The target is a sigma factor-like helix-turn-helix DNA-binding protein from an unclassified Sphingomonas.

Target sequence: MTRRAREAAELVRLAAAIDTLPMAERAVYLLGAVDGLDYPRIGFRLGLSVEEVERLTASAVLAVSRALDRDDEPQKPQE

Starting antibody Fv, numbered sequentially along each chain: VH: EVQLVQSGAEVKKPGESLKISCKGSGYDVSDQNLGWVRQMPGKGLEWMGIIGLHDGDIRYSPSFQGQVTISADKSITTAYLQWSSLKASDTAMYYCARLHLNLEESVLHWGQGTLVTVSS VL: DIVMTQTPLSSPVTLGQPASISCRSSQSLLARIELLLTYWLQQRPGQPPRLLIYEASKRASGVPDRFSGSGAGTDFTLKISRVEAEDVGVYYCMQADDNPRTFGGGTKVEIK

A model of the two together, with the target as the first chain:
């Protein structure tokens, strides 16, 4: 498998993990990670407080990280 | 339960000033934004700009930068759209709108509209 | 600015027949917007706009199931499976991912 094919497969896995997020978490994650917006600008665009954006970002990052780690290797049950 | 209530229709002459309003209720407006949308007679919708009610940050669409003033009074949860000198081409319906996301859906609330007529 | 191009400009439809409206963005929405902040609006005569579809394909609360949305990348579509008299009006696509927010030019749906 070429480097480009492996990178494309990783993007598909990431997209699938993002698709599992609740609406606001998905929006905040994509605007931050893909569009590069900071928290105040994300909040301005979405009608959310900076505190809400921070909370949603943390939850989204954790959920995506757990989804990607589970797919990469077998692990003992996690909390 | 979110409501956006706009000020009433206006009939004006060219050169006059005007300030119209949009009052929000049913949500915490300190962390929200409101936008203004123009609809010229028989034409489509155009975003004019957005203001954050908490900090007063304003993002104008380029074609409206310098043409209107957007402002807010967060103590009464109200956004404003102002002209210092109206032109006949400012004749239009003006809507305020609020885009908000929650965990379940994306929501777009609209005011009832304010008709502004500018004629000699 | 992201230009949203709607077709057709006018869609006269026989009552009870389907209607289909297309919107194309001037920039790819896959990596940047993910269609997440892509909307369809309805404006009935004399009324403010009303949200029909968010995230390109999800119906807003209270929207009948005869309305459906689909799309990928730069292209997305609103369909009305059976047009009713109350569906007369102008339909707009909209994006809110990039500033300024922009609308399509509108499609007038009318009964012929």
């Amino acid at each position: 498998m070429t480097r480009r094919a492996r990178e494309a497969a990783e993007l598909v896995r990431l997209a699938a993990a993002i698709d599992t997020l609740p609406m606001a978490e998905r929006a905040v994650y994509l605007l931050g990670a893909v569009d590069g917006l900071d928290y105040p600008r994300i909040g301005f665009r979405l009608g959310l407080s900076v505190e809400e954006v921070e909370r949603l970002t943390a939850s989204a990052v954790l959920a995506v990280s757990r989804a990607l780690d589970r797919d990469d290797e077998p692990q003992k049950p996690q909390e | 339960e979110v409501q956006l209530v706009q000020s009433g229709a206006e009939v004006k002459k060219p050169g006059e000033s005007l300030k119209i309003s949009c009052k929000g209720s049913g949500y915490d407006v300190s962390d929200q934004n409101l936008g203004w949308v123009r609809q010229m007679p028989g034409k489509g919708l155009e975003w004019m700009g957005i203001i954050g009610l908490h900090d007063g940050d304003i993002r104008y669409s380029p074609s409206f930068q310098g043409q209107v003033t957007i402002s807010a009074d967060k103590s009464i949860t109200t956004a404003y759209l102002q002209w210092s000198s109206l032109k006949a081409s400012d004749t239009a319906m003006y809507y305020c709108a609020r885009l908000h996301l929650n965990l379940e859906e994306s929501v777009l609330h609209w005011g009832q509209g304010t008709l502004v007529t500018v004629s000699s | 600015d992201i230009v949203m191009t709607q077709t057709p400009l006018s869609s006269p439809v026989t009552l009870g027949q389907p209607a289909s409206i297309s919107c194309r963005s001037s920039q790819s929405l896959l990596a940047r917007i993910e269609l997440l902040l892509t909307y369809w609006l309805q404006q009935r005569p004399g009324q403010p706009p009303r949200l029909l579809i968010y995230e390109a394909s999800k119906r807003a609360s209270g929207v009948p199931d005869r309305f459906s949305g689909s799309g990928a990348g730069t292209d997305f579509t609103l369909k009305i499976s059976r047009v009713e008299a109350e569906d007369v009006g102008v339909y707009y696509c909209m994006q809110a991912d990039d500033n300024p927010r922009t609308f399509g030019g509108g499609t007038k749906v009318e009964i012929k």

All structures and outcomes here are computed predictions, and none has been confirmed by experiment.

Problem: Is heavy-chain L101S, in CDR-H3, predicted to make this antibody a better binder?

Solution: No, a worse one. Neither design is placed reliably on the target, so contacts cannot explain the drop. The starting design remains the reference, meaning the best so far, from which the next variant is made.

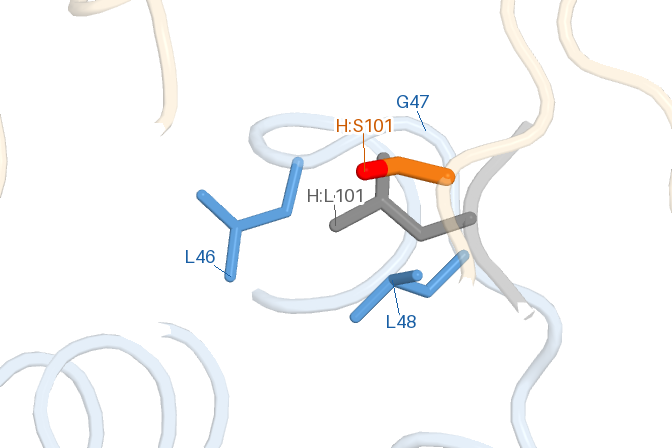
Heavy-chain L101S near target L46, G47 and L48, with the old binder laid onto the new pose, the old side chain gray, the new one orange and target residues blue. Only one of the repeated predictions is pictured each time, with dashes for its possible hydrogen bonds; some don't hold up in repeat predictions, and the text doesn't count them.

Problem: Where does the variant with heavy-chain L101V and light-chain D97A land relative to the reference?

Solution: Above it in predicted binding, and it becomes the reference. A well-defined pose appears. Heavy-chain V101 rests against target M23, A24 and L46 and forms a backbone-to-backbone hydrogen bond with L46. In CDR-L3, light-chain A97 hydrogen-bonds through its backbone to target R45. A compact hydrophobic valine plausibly suits its nonpolar surroundings, but either replacement could be responsible.

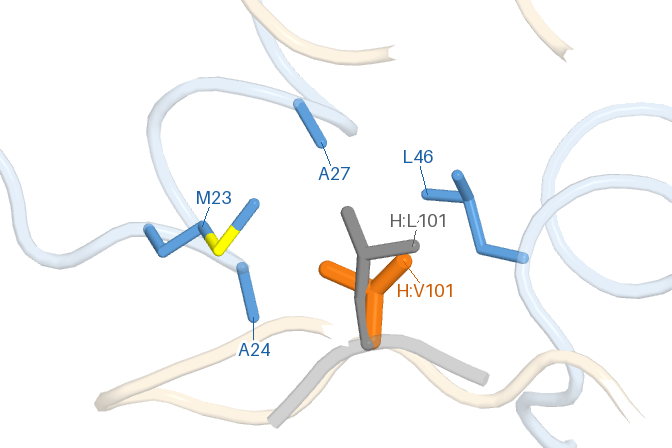
Heavy-chain L101V with target M23, A24, A27 and L46.

Problem: Is the variant with heavy-chain N102I and light-chain Y54M and E55W a tighter or a looser binder?

Solution: Far looser, by prediction, and its pose is uncertain. In the reference, heavy-chain N102 shares a backbone hydrogen bond with target A24, light-chain framework Y54 lies against target M23, and light-chain E55 in CDR-L2 forms a salt bridge with target R26. Tryptophan cannot supply that negative charge, though any of the three replacements may contribute.

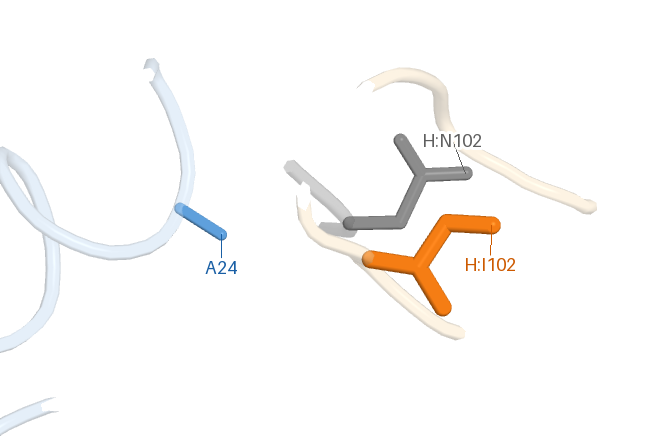
Heavy-chain N102I beside target A24.

Problem: How do heavy-chain L103S and light-chain L37K and E55P together affect binding?

Solution: Predicted binding is greatly reduced, and no dependable pose remains. Previously, heavy-chain L103 touches target P22, light-chain L37 in CDR-L1 touches target L46, and light-chain E55 pairs with target R26. Making two hydrophobic contacts polar while removing a salt bridge probably costs too much.

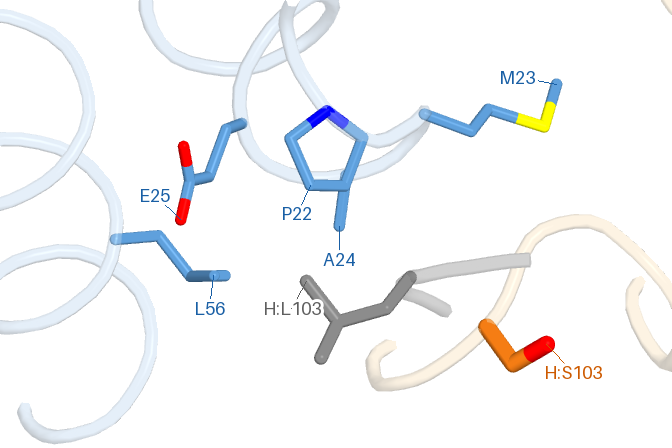
Heavy-chain L103S, laid onto the earlier pose, with target P22, M23, A24, E25 and L56.

Problem: Might heavy-chain D31T with light-chain L37P make this a weaker binder?

Solution: Yes, a much weaker one in the prediction, with no settled pose. In the reference, heavy-chain D31 in CDR-H1 meets target S49, and light-chain L37 meets target L46. Proline could shorten the latter contact and distort CDR-L1, but its effect is not isolated.

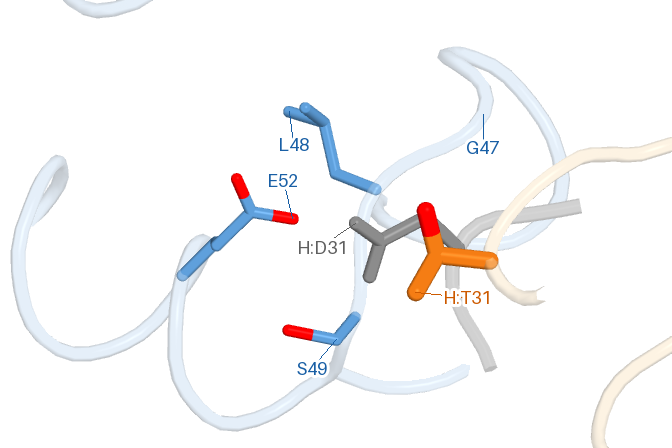
Heavy-chain D31T, laid onto the earlier pose, with target G47, L48, S49 and E52.

Problem: Do heavy-chain D31Y and E105I reduce binding?

Solution: Yes, they reduce predicted binding, and the pose becomes unreliable. Beforehand, heavy-chain D31 contacts target S49, while E105 in CDR-H3 only grazes target M23. Both replacements remove a negative charge, but these modest contacts do not explain the loss.

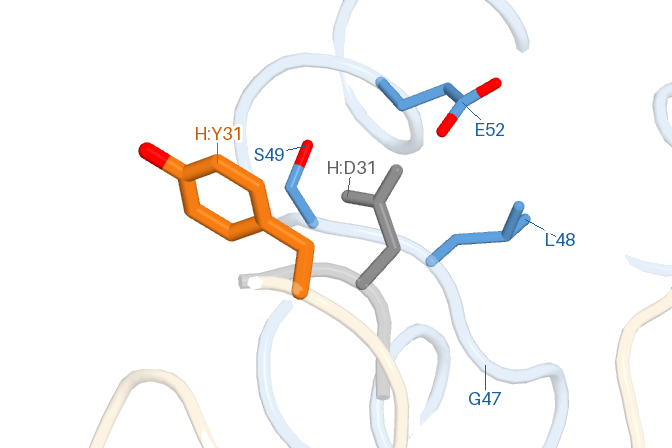
Heavy-chain D31Y near target G47, L48, S49 and E52.

Problem: Does light-chain R32F, in CDR-L1, make a better binder?

Solution: No, it is predicted to make a worse one. Phenylalanine keeps arginine's packing against target A15 and L30 but loses the salt bridge to target D19. The missing charge pair is the likely cost.

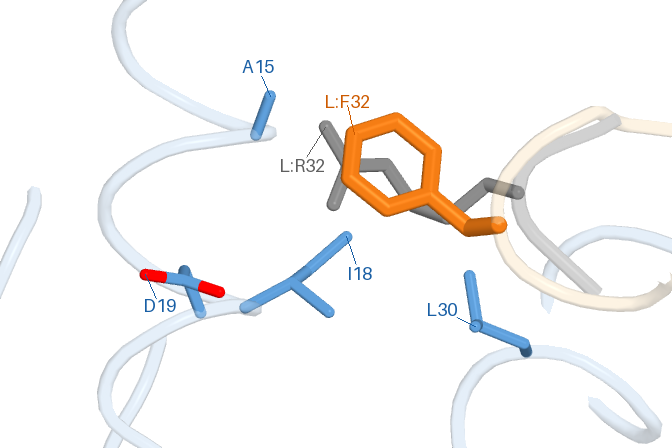
Light-chain R32F with target A15, I18, D19 and L30.

Problem: Where does heavy-chain H100R, in CDR-H3, land relative to the reference?

Solution: Far above it in predicted binding, and the replacement is carried forward. Arginine preserves histidine's hydrogen bond to the backbone of target G47, and adds packing against target L48 and a salt bridge with target E52. Its length and positive charge seem well matched to a nonpolar residue with an acid nearby. The backbone bond to target A24 also shifts from heavy-chain N102 to L103.

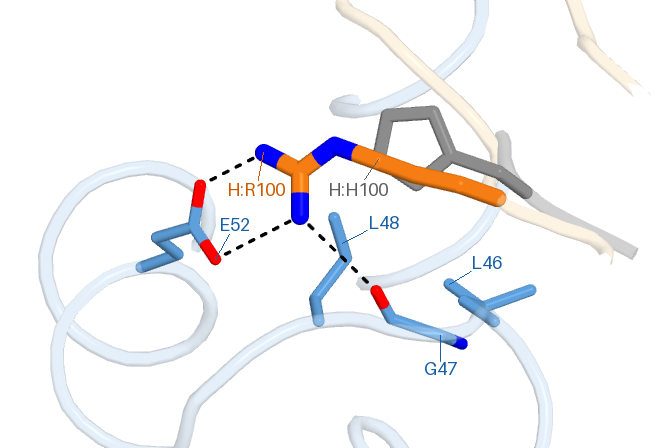
Heavy-chain H100R with target L46, G47, L48 and E52.

Problem: Is the heavy-chain V101W variant a tighter or a looser binder?

Solution: Much looser, as modelled, with no trustworthy pose. Valine sits among target M23, A24 and L46 while its backbone bonds to L46. The large tryptophan ring probably cannot fit without disturbing that close approach.

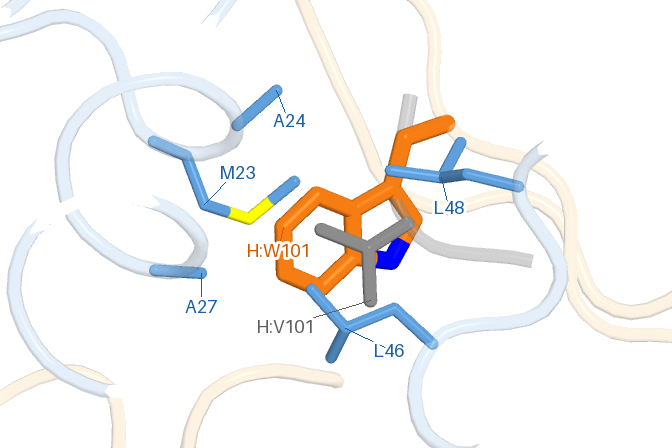
Heavy-chain V101W with target M23, A24, A27, L46 and L48.

Problem: What is the binding consequence of light-chain L37W?

Solution: Sharply reduced predicted binding. Tryptophan retains leucine's contact with target L46 and also reaches target L31, while heavy-chain D31 gains contact with target S49. However, light-chain I33 loses target L31, and light-chain L36 loses target R26. The ring appears to displace its CDR-L1 neighbours, so an added contact need not be a net gain.

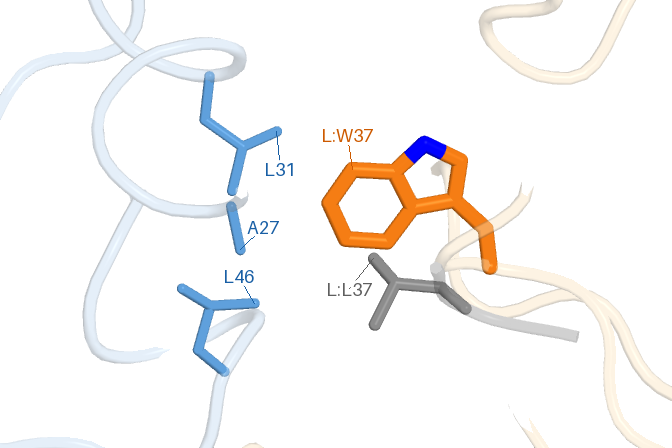
Light-chain L37W with target A27, L31 and L46.

Problem: Might heavy-chain N33H with light-chain R32L and A97S weaken binding?

Solution: Predicted binding is not weaker, just about equivalent, and the reference stays. In CDR-H1, heavy-chain H33 gives up asparagine's hydrogen bond to the target F44 backbone but extends its packing from F44 to G47 and L48. Light-chain L32 keeps target L30 while losing A15 and D19. Light-chain S97 retains the backbone bond to target R45, and light-chain R101 gains a hydrogen bond to the target F44 backbone. Gains and losses may cancel.

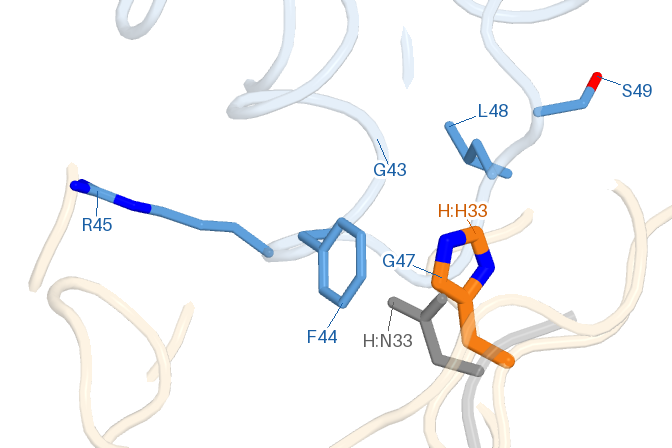
Heavy-chain N33H with target F44, G47, L48 and their neighbours.

Problem: Does heavy-chain N33H with light-chain L30N and I33L reduce binding?

Solution: No, it increases predicted binding, and all three replacements join the reference. Heavy-chain H33 again trades its hydrogen bond for broader packing, here against target F44 and G47. In CDR-L1, light-chain N30 brushes target L30, V34 and D35, where leucine brushes only D35. Light-chain L33 keeps isoleucine's contacts with target L30 and L31. These small shifts do not reveal which replacement matters.

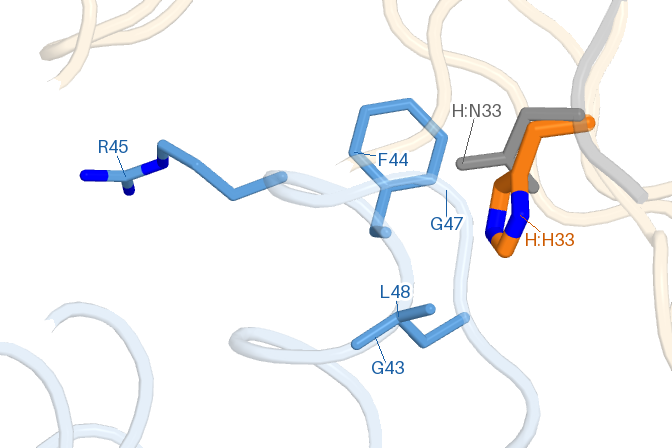
Heavy-chain N33H with target G43, F44, R45, G47 and L48.

Problem: Do heavy-chain L103V and light-chain L33F make a better binder?

Solution: No, a worse one is predicted. Heavy-chain V103 keeps the backbone bonds to target M23 and A24 but no longer reaches P22. Light-chain F33 holds target L30 and exchanges L31 for V34, while light-chain E55 loses its packing against target M23. Leucine's shape may fit better at either replaced position, or both.

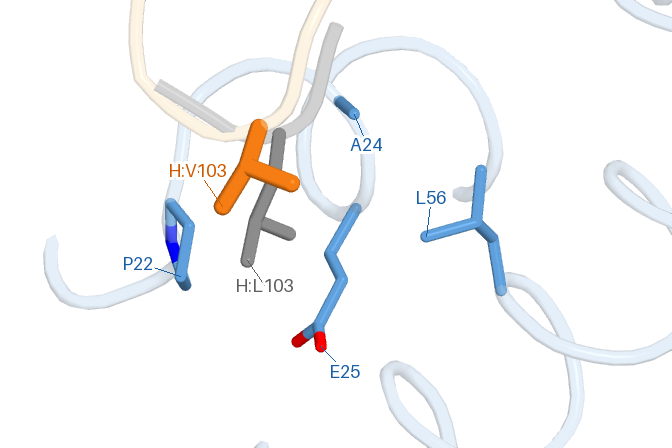
Heavy-chain L103V with target P22, A24, E25 and L56.

Problem: Where does the variant with heavy-chain V101F and L103M and light-chain R32L land?

Solution: Far below the reference in predicted binding. Heavy-chain F101 adds target A27 to valine's contacts. Heavy-chain M103 adds target E25 but cedes the A24 backbone bond to heavy-chain N102. Heavy-chain H54 and light-chain L33 also gain target S49 and D35, respectively. Against this, light-chain L32 loses target A15 and D19, and light-chain L36 and L37 lose target R26 and L46. Bulk at heavy-chain 101 may push CDR-L1 away, which would fit the tryptophan result there, though the causes are not separated.

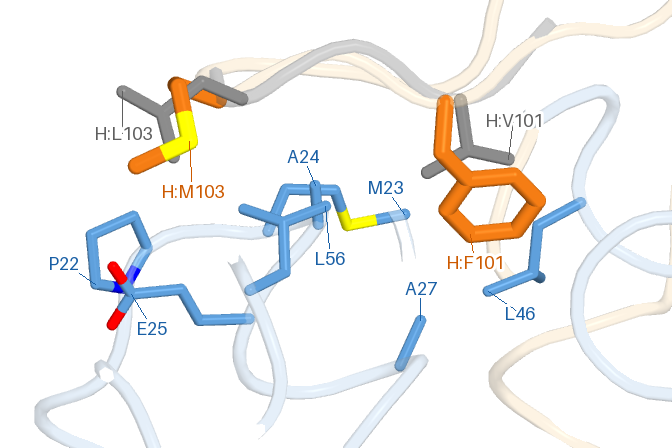
Heavy-chain V101F and L103M with target P22, M23, A24, E25, A27, L46 and L56.

Problem: Is the heavy-chain E105W variant a tighter or a looser binder?

Solution: Neither; predicted affinity roughly matches the reference, which is retained. Like glutamate, tryptophan only skims target M23, suggesting that this position contributes little directly. Elsewhere, light-chain R101 gains a hydrogen bond to the target F44 backbone, and light-chain R32 loses contact with target L30.

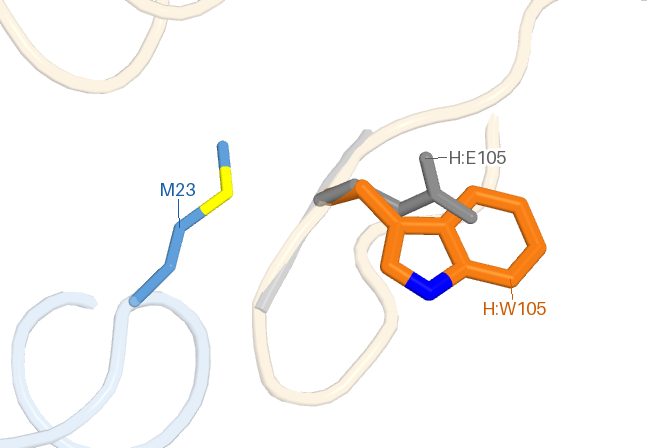
Heavy-chain E105W beside target M23.

Problem: What does heavy-chain S30N, in CDR-H1, do to binding?

Solution: Predicted binding is essentially unaltered, and the replacement is not kept. Serine has only a glancing contact with target S49, and asparagine has no consistent partner, so there is apparently little to lose.

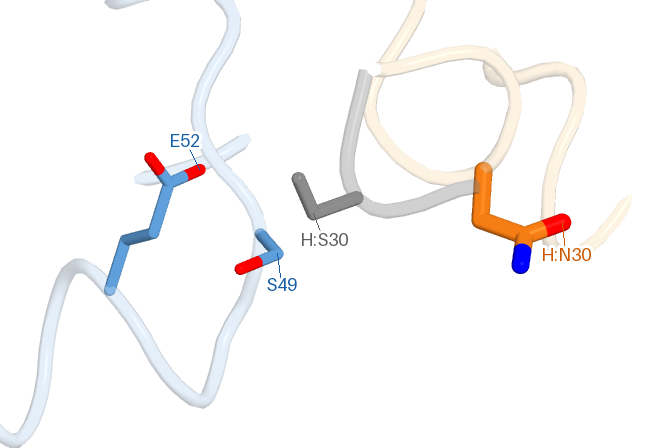
Heavy-chain S30N near target S49 and E52.

Problem: Might light-chain D98Q, in CDR-L3, make this a weaker binder?

Solution: Not weaker, just comparable in the prediction, so the reference stands. The salt bridge to target R45 gives way to a faint contact, and light-chain R32 loses target L30. The contacts do not explain this tolerance, although salt bridges exposed to water often contribute little.

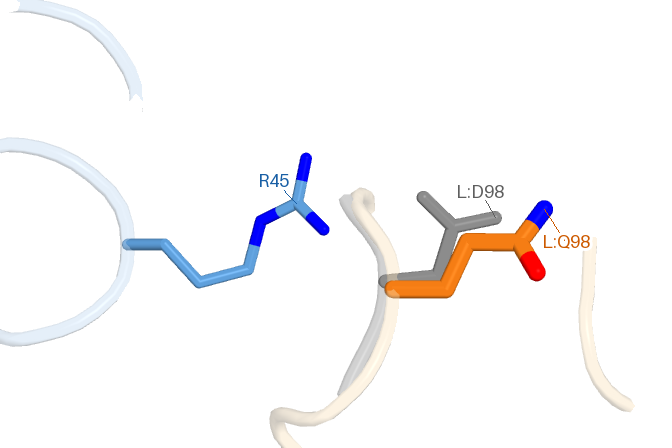
Light-chain D98Q beside target R45.

The best design overall carries heavy-chain N33H, H100R and L101V and light-chain L30N, I33L and D97A. It has a confidently modelled interface and is predicted to bind far better than the starting design.

Final sequence: VH: EVQLVQSGAEVKKPGESLKISCKGSGYDVSDQHLGWVRQMPGKGLEWMGIIGLHDGDIRYSPSFQGQVTISADKSITTAYLQWSSLKASDTAMYYCARLRVNLEESVLHWGQGTLVTVSS VL: DIVMTQTPLSSPVTLGQPASISCRSSQSLNARLELLLTYWLQQRPGQPPRLLIYEASKRASGVPDRFSGSGAGTDFTLKISRVEAEDVGVYYCMQAADNPRTFGGGTKVEIK

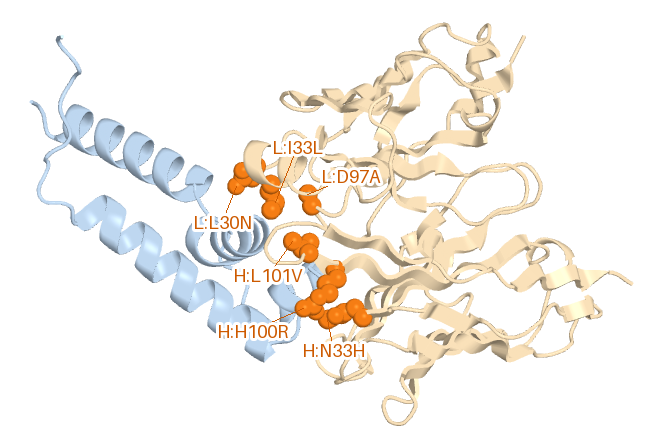
The final complex, with the target pale blue, the binder pale orange and side chains that differ from the start as orange spheres.

For this target, the predictions favor a CDR-H3 that hydrogen-bonds to the target backbone at M23, A24, L46 and G47. Arginine at heavy-chain 100, reaching target L48 and E52, is the clearest single gain. Beside it, the favored design has a compact valine at heavy-chain 101 and a leucine at 103 long enough to meet target P22. Heavy-chain H33, I50 and R59 gather around target F44.

On the light chain, the predictions favor medium-sized aliphatic side chains at 33, 36 and 37, covering target M23, A27, L30, L31 and L46. Light-chain R32 and E55 supply charges opposite to target D19 and R26, although the arginine's loss is tolerated in one combination and the glutamate is never replaced alone. Heavy-chain 30 and 105 and light-chain 98 each accept a replacement with little effect.

The predictions argue most clearly against bulky aromatics at heavy-chain 101 and light-chain 37. They also disfavor phenylalanine at light-chain 32 and, less certainly, polar residues or proline in place of the central hydrophobic contacts.